# Antibody Fv variants against a bacterial DUF2693 domain-containing protein

Target, a DUF2693 domain-containing protein: MISVNELIENLKKGVVIIEFKKIDTGEIRSMPSTLNPELVPSSSRILNISSASDTIMVWSMDKEAWRDIRVSTIIKWSIR

Starting Fv: VH: QITLKESGPTLVKPTQTLTLTCTVSGFSLSSYTVNWIRQPPGKALEWLGVIYVIGFKIYNAAFMSRLTITKDNSKNQVVLTMNNMDPVDTATYYCARHEPDADGVLFDYWGQGTLVTVSS VL: DIQMTQSPSSLSASVGDRVTITCKASQDIYDDLAWYQQKPGKAPKLLIYDASKRFTGVPDRFSGSGYGTDFTFTISSLQPEDIATYFCQQYKHAPYTFGQGTKLEIK

A model of the two together, with the target as the first chain:
């Protein structure tokens, strides 16, 4: 099973590719994501984002927006 | 059965604070986000803000100085507070559910809405 | 803010007609666009997401297309129960904004 704490730590360092299963279609979404404030436009930065065991909040690099993802739908993640 | 229902006052005087409660059923606030959206009579819908599953909030900048959204997962309630109401704030107020993994902010279930009139 | 401009503001059509509504975004929103149906006195109902994908349970006569700034919503064969206001919504980034709506009436 994935470690949420390890995922969050790597998101804070840079870009993490998160693969998750979309609820509506079942399709696998591969999303370049970050929590590194240097990679988030200054007008969109959120300070002190906390983690939760069930849901994480990330900046989506390709959607250019904040997204929340259910931990239970994450298949894997990798550093790019 | 998934439902959302807005409740609160229907008449508010200018400068007063509006408090609306969205009571949800058929899903958990620990699993879904809830947004507040309003529709002034004869005008487009306006997104007000969201409270995420983890309790983090993002507000529309046009309202953020007077807007607060909170929730209580155990009571199945999401609460909108808007200070310093003005007649231009007259609108039907909706709460709406957003599916976190939908890869977008899509409002799949809405409350029936509540009309709030701001007048002397 | 991303502004959404819808046209026409209203239209009348006959049962069986093909109906087309357009929505233009003030900046590139990729395919981050939804279409809603709002019947009088009712809450909005999601029809189309990601510009072209039908939400669960939505009849095949409803479709959407477009990418970038120009989007089209189509009812292929208008039914009596389709009397409603239709509007688009962008979800590229906050504030999430809506078109002003197209009121559809049956002749």
């Amino acid at each position: 099973m994935i470690s949420v704490n390890e995922l969050i730590e790597n998101l804070k360092k840079g870009v993490v590719i998160i693969e998750f299963k979309k609820i509506d279609t079942g399709e696998i979404r591969s999303m370049p994501s970050t929590l590194n404030p240097e990679l988030v436009p200054s007008s969109s930065r959120i300070l002190n984002i906390s983690s939760a065991s069930d849901t994480i909040m990330v900046w989506s690099m390709d959607k250019e927006a904040w997204r929340d993802i259910r931990v239970s739908t994450i298949i894997k993640w990798s550093i790019r | 059965q998934i439902t959302l229902k807005e409740s609160g006052p229907t008449l508010v005087k200018p400068t007063q604070t509006l408090t609306l409660t969205c009571t949800v059923s058929g899903f958990s606030l620990s699993s879904y986000t809830v947004n507040w959206i309003r529709q002034p009579p004869g005008k487009a819908l306006e997104w007000l803000g969201v409270i995420y599953v983890i309790g983090f909030k993002i507000y529309n900048a046009a309202f953020m100085s007077r807007l607060t959204i909170t929730k209580d997962n155990s009571k199945n309630q999401v609460v909108l507070t808007m200070n310093n109401m003005d007649p231009v704030d007259t609108a039907t107020y909706y709460c709406a559910r957003h599916e976190p993994d939908a890869d977008g902010v899509l409002f799949d279930y809405w409350g029936q809405g509540t009309l709030v009139t701001v007048s002397s | 803010d991303i502004q959404m401009t819808q046209s026409p503001s209203s239209l009348s059509a006959s049962v069986g007609d093909r109906v087309t509504i357009t929505c233009k975004a003030s900046q590139d929103i990729y395919d981050d666009l939804a279409w809603y149906q709002q019947k009088p006195g009712k809450a909005p109902k999601l029809l189309i997401y990601d510009a072209s994908k039908r939400f669960t349970g939505v009849p095949d006569r409803f479709s959407g297309s477009g990418y970038g700034t120009d989007f089209t919503f189509t009812i292929s064969s208008l039914q009596p129960e389709d009397i409603a206001t239709y509007f688009c919504q962008q979800y590229k980034h906050a504030p999430y904004t809506f078109g002003q709506g197209t009121k559809l009436e049956i002749k």

All structures and binding effects described here were predicted by computation, and none was measured.

1. H:p.Thr33Asn gave a better predicted binder and became the parent (H: and L: mark the sequentially numbered heavy and light chains; target residues have no prefix). In CDR-H1, H:Thr33 had only grazed Asp68, whereas asparagine hydrogen-bonded to it, probably because its amide reached farther toward the carboxylate. The backbone of L:Tyr91 also gained a hydrogen bond to Arg67.

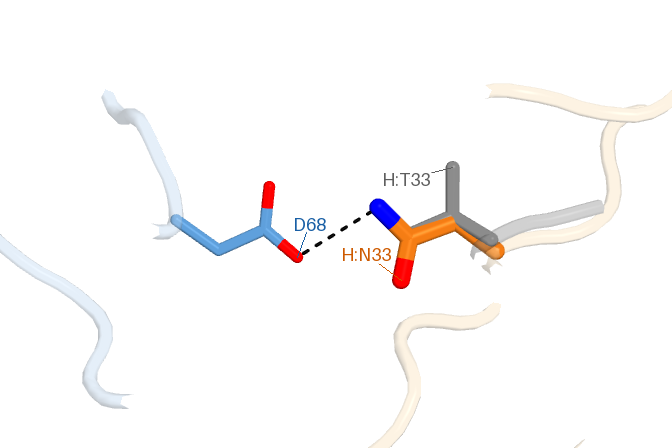
H:p.Thr33Asn beside Asp68, with the old side chain in gray, the new one in orange and the target in blue. Dashes in these pictures mark polar contacts in a single prediction; the discussion ignores those that don't recur across predictions.

2. L:p.Tyr49Asn left predicted binding about the same, and the parent was kept. The framework tyrosine had rested against Asp24 and hydrogen-bonded to its backbone. Asparagine also bonded to Asp24, which suggested that a small polar group could stand in for the ring.

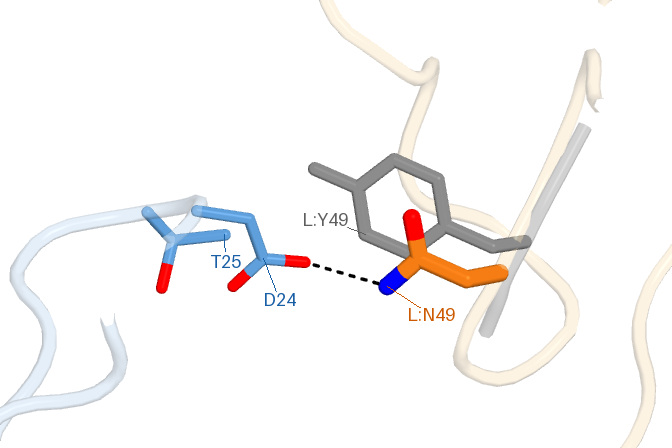
L:p.Tyr49Asn with Asp24 and Thr25.

3. H:p.Tyr52His/H:p.Phe56Ile was predicted to destabilize the complex and was dropped. Both CDR-H2 positions still touched Met57, and histidine hydrogen-bonded to Asp68, but isoleucine lacked the phenylalanine's contact with Ile46, and H:Ile54 parted from Met57. Reduced hydrophobic packing may have outweighed the new bond, although the two substitutions were not separated.

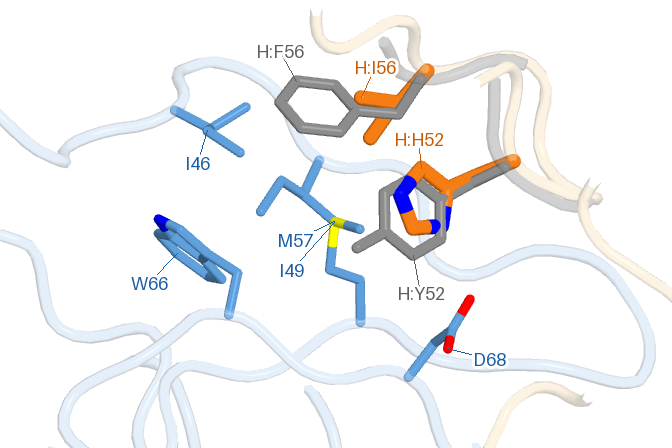
H:p.Tyr52His/H:p.Phe56Ile among Ile46, Ile49, Met57, Trp66 and Asp68.

4. H:p.Ala102Gly/L:p.His93Thr was predicted to stabilize the complex, and both substitutions were carried forward. H:Ala102 in CDR-H3 had made no lasting contact, but glycine formed a main-chain hydrogen bond with the Asp68 backbone, and H:Pro100 paired likewise with Arg70. Glycine plausibly let the loop settle against this target strand. In CDR-L3, L:Thr93 remained as peripheral as the histidine had been, though a contribution could not be excluded.

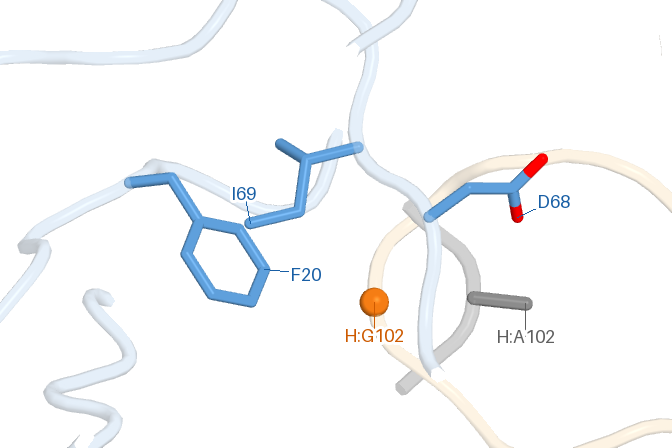
H:p.Ala102Gly near Phe20, Asp68 and Ile69, with the old binder superimposed on the new pose.

5. H:p.Tyr52Arg/L:p.Tyr91Asp produced a far poorer predicted binder, so the parent stood. Arginine kept the contacts with Met57 and Asp68 and added a salt bridge to the latter. However, L:Asp91 lacked the backbone hydrogen bond to Arg67, H:Ile58 left Trp66, and CDR-H3 lost two main-chain bonds to Asp68 and Arg70. One new charge pair apparently could not repay such widespread losses.

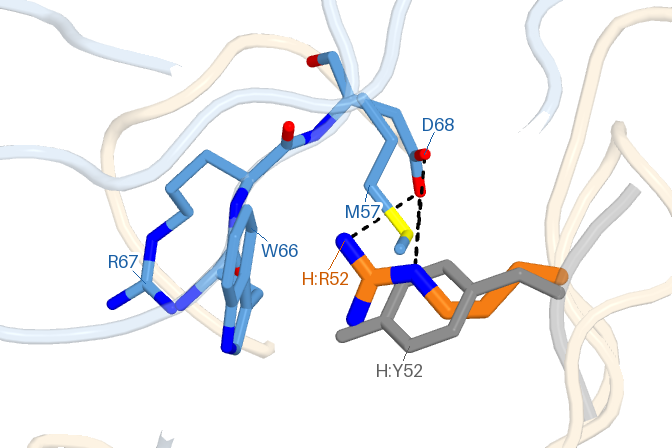
H:p.Tyr52Arg with Met57, Trp66, Arg67 and Asp68.

6. L:p.Tyr30Gln made no appreciable difference to predicted binding and was not retained. The CDR-L1 tyrosine had lain against Lys63; glutamine instead hydrogen-bonded to Lys63 and the Asp62 backbone. This charged target loop seemed to accept either kind of contact.

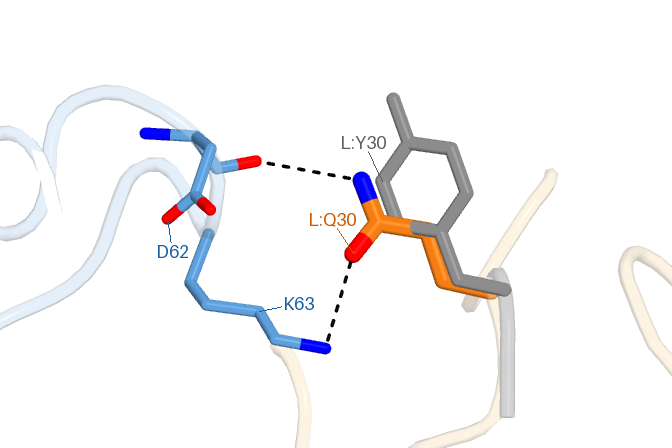
L:p.Tyr30Gln beside Asp62 and Lys63.

7. H:p.Tyr52Ile was predicted to destabilize the complex greatly and was rejected. Isoleucine touched Thr55 and Met57 but no longer Asp68. Nearby, H:Ile54 lost Met57 and H:Ile58 lost Trp66, and new contacts elsewhere did not compensate. As a lone substitution, it showed that hydrophobicity was not enough here; the flat tyrosine ring probably also held neighboring CDR-H2 residues in place.

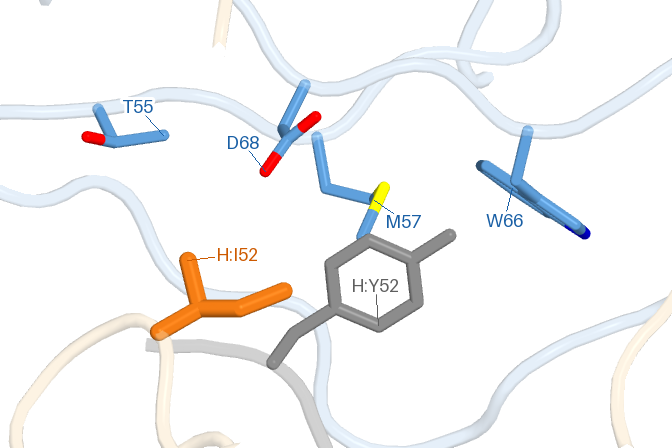
H:p.Tyr52Ile among Thr55, Met57, Trp66 and Asp68.

8. With H:p.Pro100Ile/H:p.Gly104Tyr, predicted binding was essentially unchanged, and the parent remained. H:Tyr104 packed against Asp24 and hydrogen-bonded to it, where glycine had merely brushed Arg67. H:Ile100 still lay along the target strand, but the main-chain bonds from H:Pro100 to Arg70 and H:Asp101 to Asp68 disappeared. Gains and losses may have canceled.

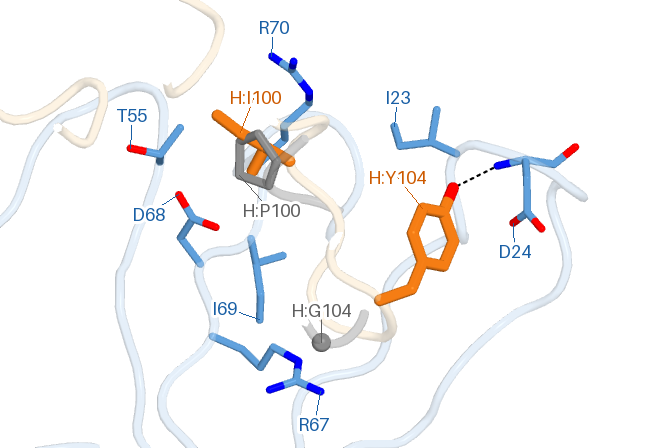
H:p.Pro100Ile/H:p.Gly104Tyr with Ile23, Asp24, Thr55 and Arg67 through Arg70.

9. The H:p.Ser31Arg/H:p.Gly102Asn design was a poorer predicted binder and was set aside. H:Arg31 preserved the backbone hydrogen bond to Arg70 but placed a positive charge beside it. H:Asn102 touched Phe20, Met31 and Arg67 while giving up the main-chain bond to Asp68. Charge repulsion, the missing bond or both could have been responsible.

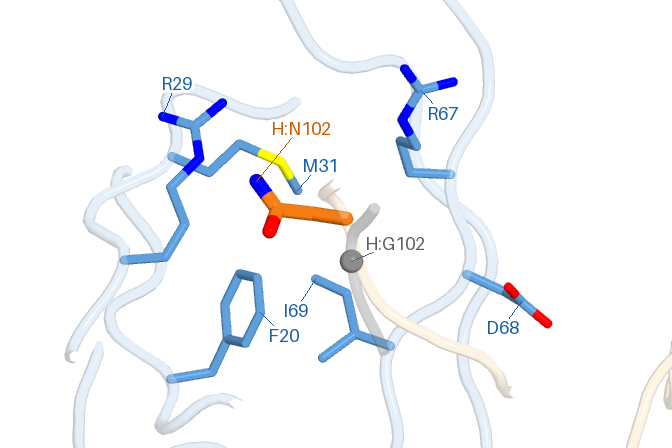
H:p.Gly102Asn near Phe20, Arg29, Met31 and Arg67 through Ile69.

10. H:p.Gly104Ser/L:p.Lys53Tyr yielded a better predicted binder, which became the parent. L:Lys53 in CDR-L2 had formed a salt bridge with Glu27 but sat near the like-charged Lys22. Tyrosine hydrogen-bonded to Glu27 and leaned on Thr25, presumably relieving that repulsion. H:Ser104 made only glancing contacts, yet CDR-H3 gained contacts with Ile23 and Phe20 and shed two main-chain bonds, so neither substitution could be credited alone.

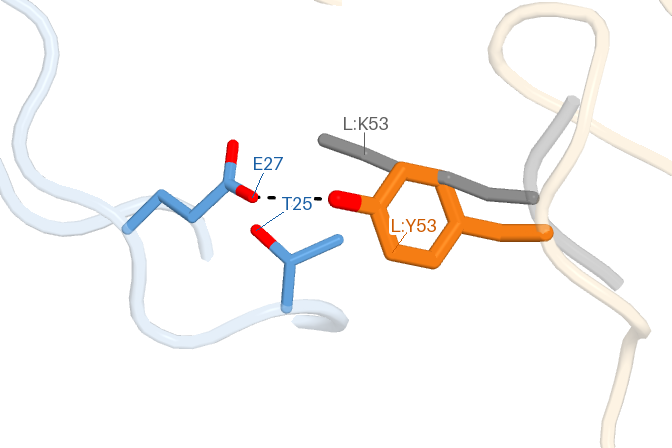
L:p.Lys53Tyr beside Thr25 and Glu27.

11. H:p.Tyr32Asp/H:p.Tyr52Arg was predicted to destabilize the complex severely and was discarded. H:Asp32 formed a salt bridge with Arg70, which the tyrosine had hardly reached, and H:Arg52 formed one with Asp68. Meanwhile, packing was lost between H:Ile54 and Met57, H:Ile58 and Trp66, and H:Pro100 and Arg70. As in design 5, complementary charge seemed a poor replacement for close fit.

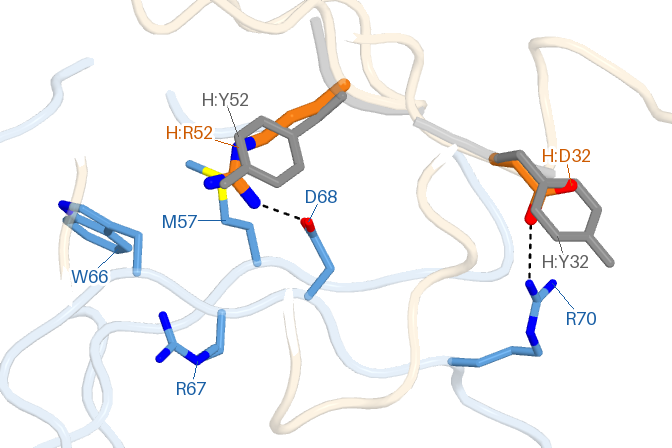
H:p.Tyr32Asp/H:p.Tyr52Arg with Met57, Trp66, Arg67, Asp68 and Arg70.

12. H:p.Tyr52Asn/H:p.Gly102Tyr made the Fv a poorer predicted binder and was not adopted. H:Asn52 hydrogen-bonded to Asp68 but gave up Met57, and H:Ile58 again left Trp66. H:Tyr102 traded the main-chain bond to Asp68 for broad contacts, including packing with Phe20, Met31 and Ile69 and hydrogen bonds to Ser33 and Ser60. Whether it added to the harm or softened the loss of H:Tyr52 remained unresolved.

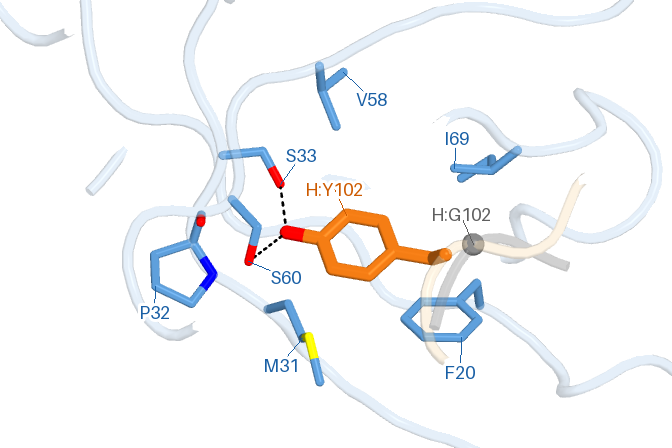
H:p.Gly102Tyr among Phe20, Met31, Pro32, Ser33, Val58, Ser60 and Ile69.

13. H:p.Asn33Arg/L:p.Lys92Leu resulted in a much poorer predicted binder, leaving the parent in place. H:Arg33 replaced the hydrogen bond to Asp68 with a salt bridge, and L:Leu92 in CDR-L3 lost the backbone hydrogen bond to Arg67. Heavy-chain contacts with Trp66, Ile23 and Thr55 also vanished. The long arginine may have crowded the interface, but the light-chain substitution could equally have mattered.

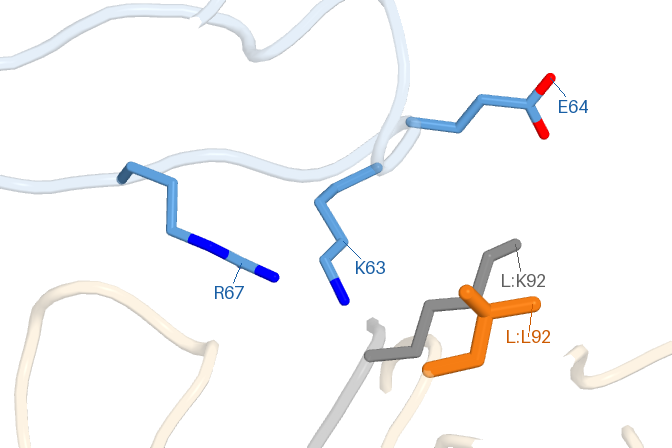
L:p.Lys92Leu near Lys63, Glu64 and Arg67.

14. H:p.Leu106Phe/L:p.Tyr96Gln was predicted to stabilize the complex and was taken into the parent. Direct contacts did not explain this: H:Phe106, like the leucine, only skimmed Asp24, and neither L:Tyr96 nor L:Gln96 steadily touched the target. H:Pro100 regained its main-chain bond with Arg70 and L:Thr93 bonded to the Lys63 backbone, suggesting an indirect adjustment of CDR-H3 and CDR-L3.

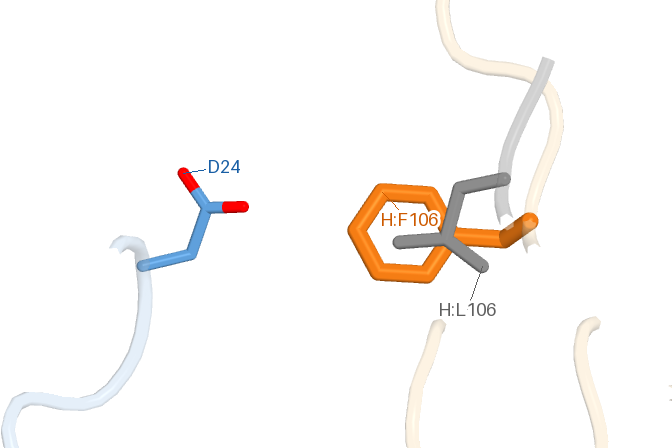
H:p.Leu106Phe beside Asp24.

15. H:p.Gly102Asn/H:p.Asp103Glu gave a far poorer predicted binder and was dropped. This time asparagine kept the main-chain bond to Asp68. Glutamate preserved the salt bridges with Lys22, Arg29 and Lys63, but lost the aspartate's packing against Phe20, Lys22 and Arg29 and its backbone bonds to Lys63 and Arg67. H:Pro100 also lost its bond to Arg70. The two larger side chains probably displaced the loop despite the conserved charge.

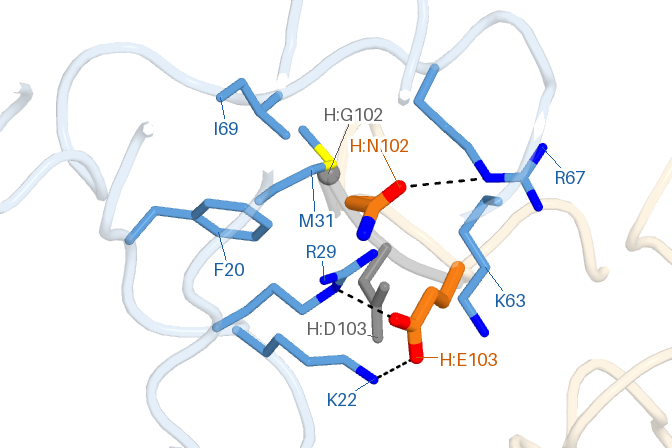
H:p.Gly102Asn/H:p.Asp103Glu with Phe20, Lys22, Arg29, Met31, Lys63, Arg67 and Ile69.

16. H:p.Tyr32Lys/H:p.Ile54Ser was roughly neutral for predicted binding, and the parent was kept. H:Lys32 put a positive charge near Arg70, where tyrosine had made little contact, and H:Ser54 touched Ser51 instead of Met57. Both positions appeared tolerant, unless opposing effects masked each other.

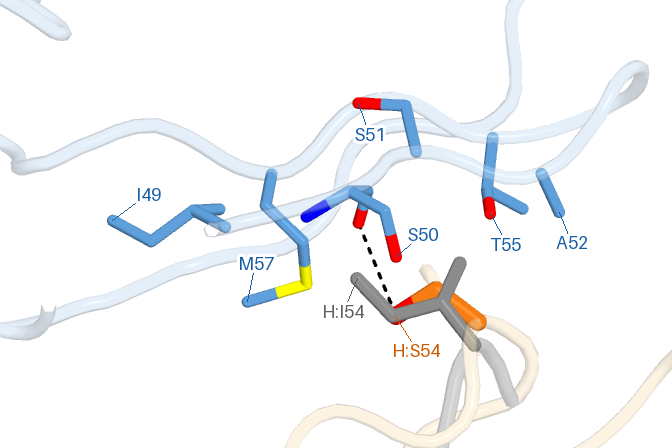
H:p.Ile54Ser near Ile49 through Ala52, Thr55 and Met57.

Design 14 was the best overall and a far better predicted binder than the starting Fv. It carried H:p.Thr33Asn/H:p.Ala102Gly/H:p.Gly104Ser/H:p.Leu106Phe and L:p.Lys53Tyr/L:p.His93Thr/L:p.Tyr96Gln, and its interface was modeled with confidence.

Final Fv: VH: QITLKESGPTLVKPTQTLTLTCTVSGFSLSSYNVNWIRQPPGKALEWLGVIYVIGFKIYNAAFMSRLTITKDNSKNQVVLTMNNMDPVDTATYYCARHEPDGDSVFFDYWGQGTLVTVSS VL: DIQMTQSPSSLSASVGDRVTITCKASQDIYDDLAWYQQKPGKAPKLLIYDASYRFTGVPDRFSGSGYGTDFTFTISSLQPEDIATYFCQQYKTAPQTFGQGTKLEIK

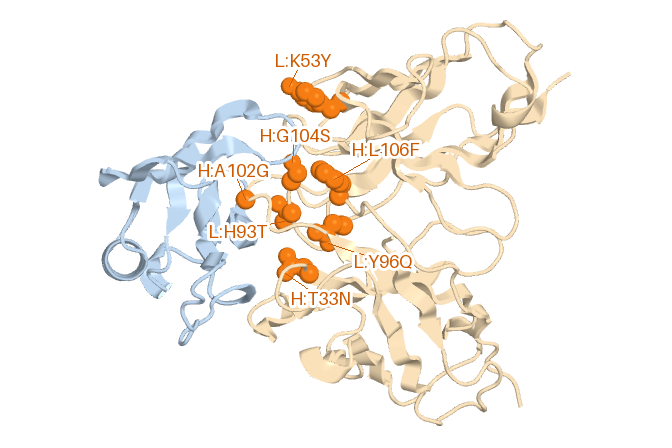
The whole final complex, with the target in pale blue, the binder in pale orange and side chains that differ from the start as orange spheres.

The predictions favored a binder that fitted closely along the target strand from Trp66 to Arg70. That meant a short amide at H:Asn33 for Asp68, backbone pairing through H:Gly102 and H:Pro100, and backbone bonds from L:Tyr91 and L:Lys92 to Arg67. They also favored the ring of H:Tyr52 across Met57 and Asp68, flanked by hydrophobic H:Phe56 on Ile46 and Met57, and H:Ile58 on Trp66.

On the basic surface, the preferred design placed the short acid H:Asp103 among Lys22, Arg29 and Lys63, with further salt bridges from H:Glu99, L:Asp32 and L:Asp50, which were never varied. Neutral L:Tyr53 suited the mixed charges around Glu27, while L:Tyr30 and L:Tyr49 tolerated amides.

The predictions argued most clearly against replacing H:Tyr52. On evidence from paired substitutions only, they also disfavored enlarging H:Gly102 or H:Asp103 and introducing arginine at H:Ser31 or H:Asn33. Every design that added a salt bridge to Asp68 also lost nearby packing and was a far poorer predicted binder.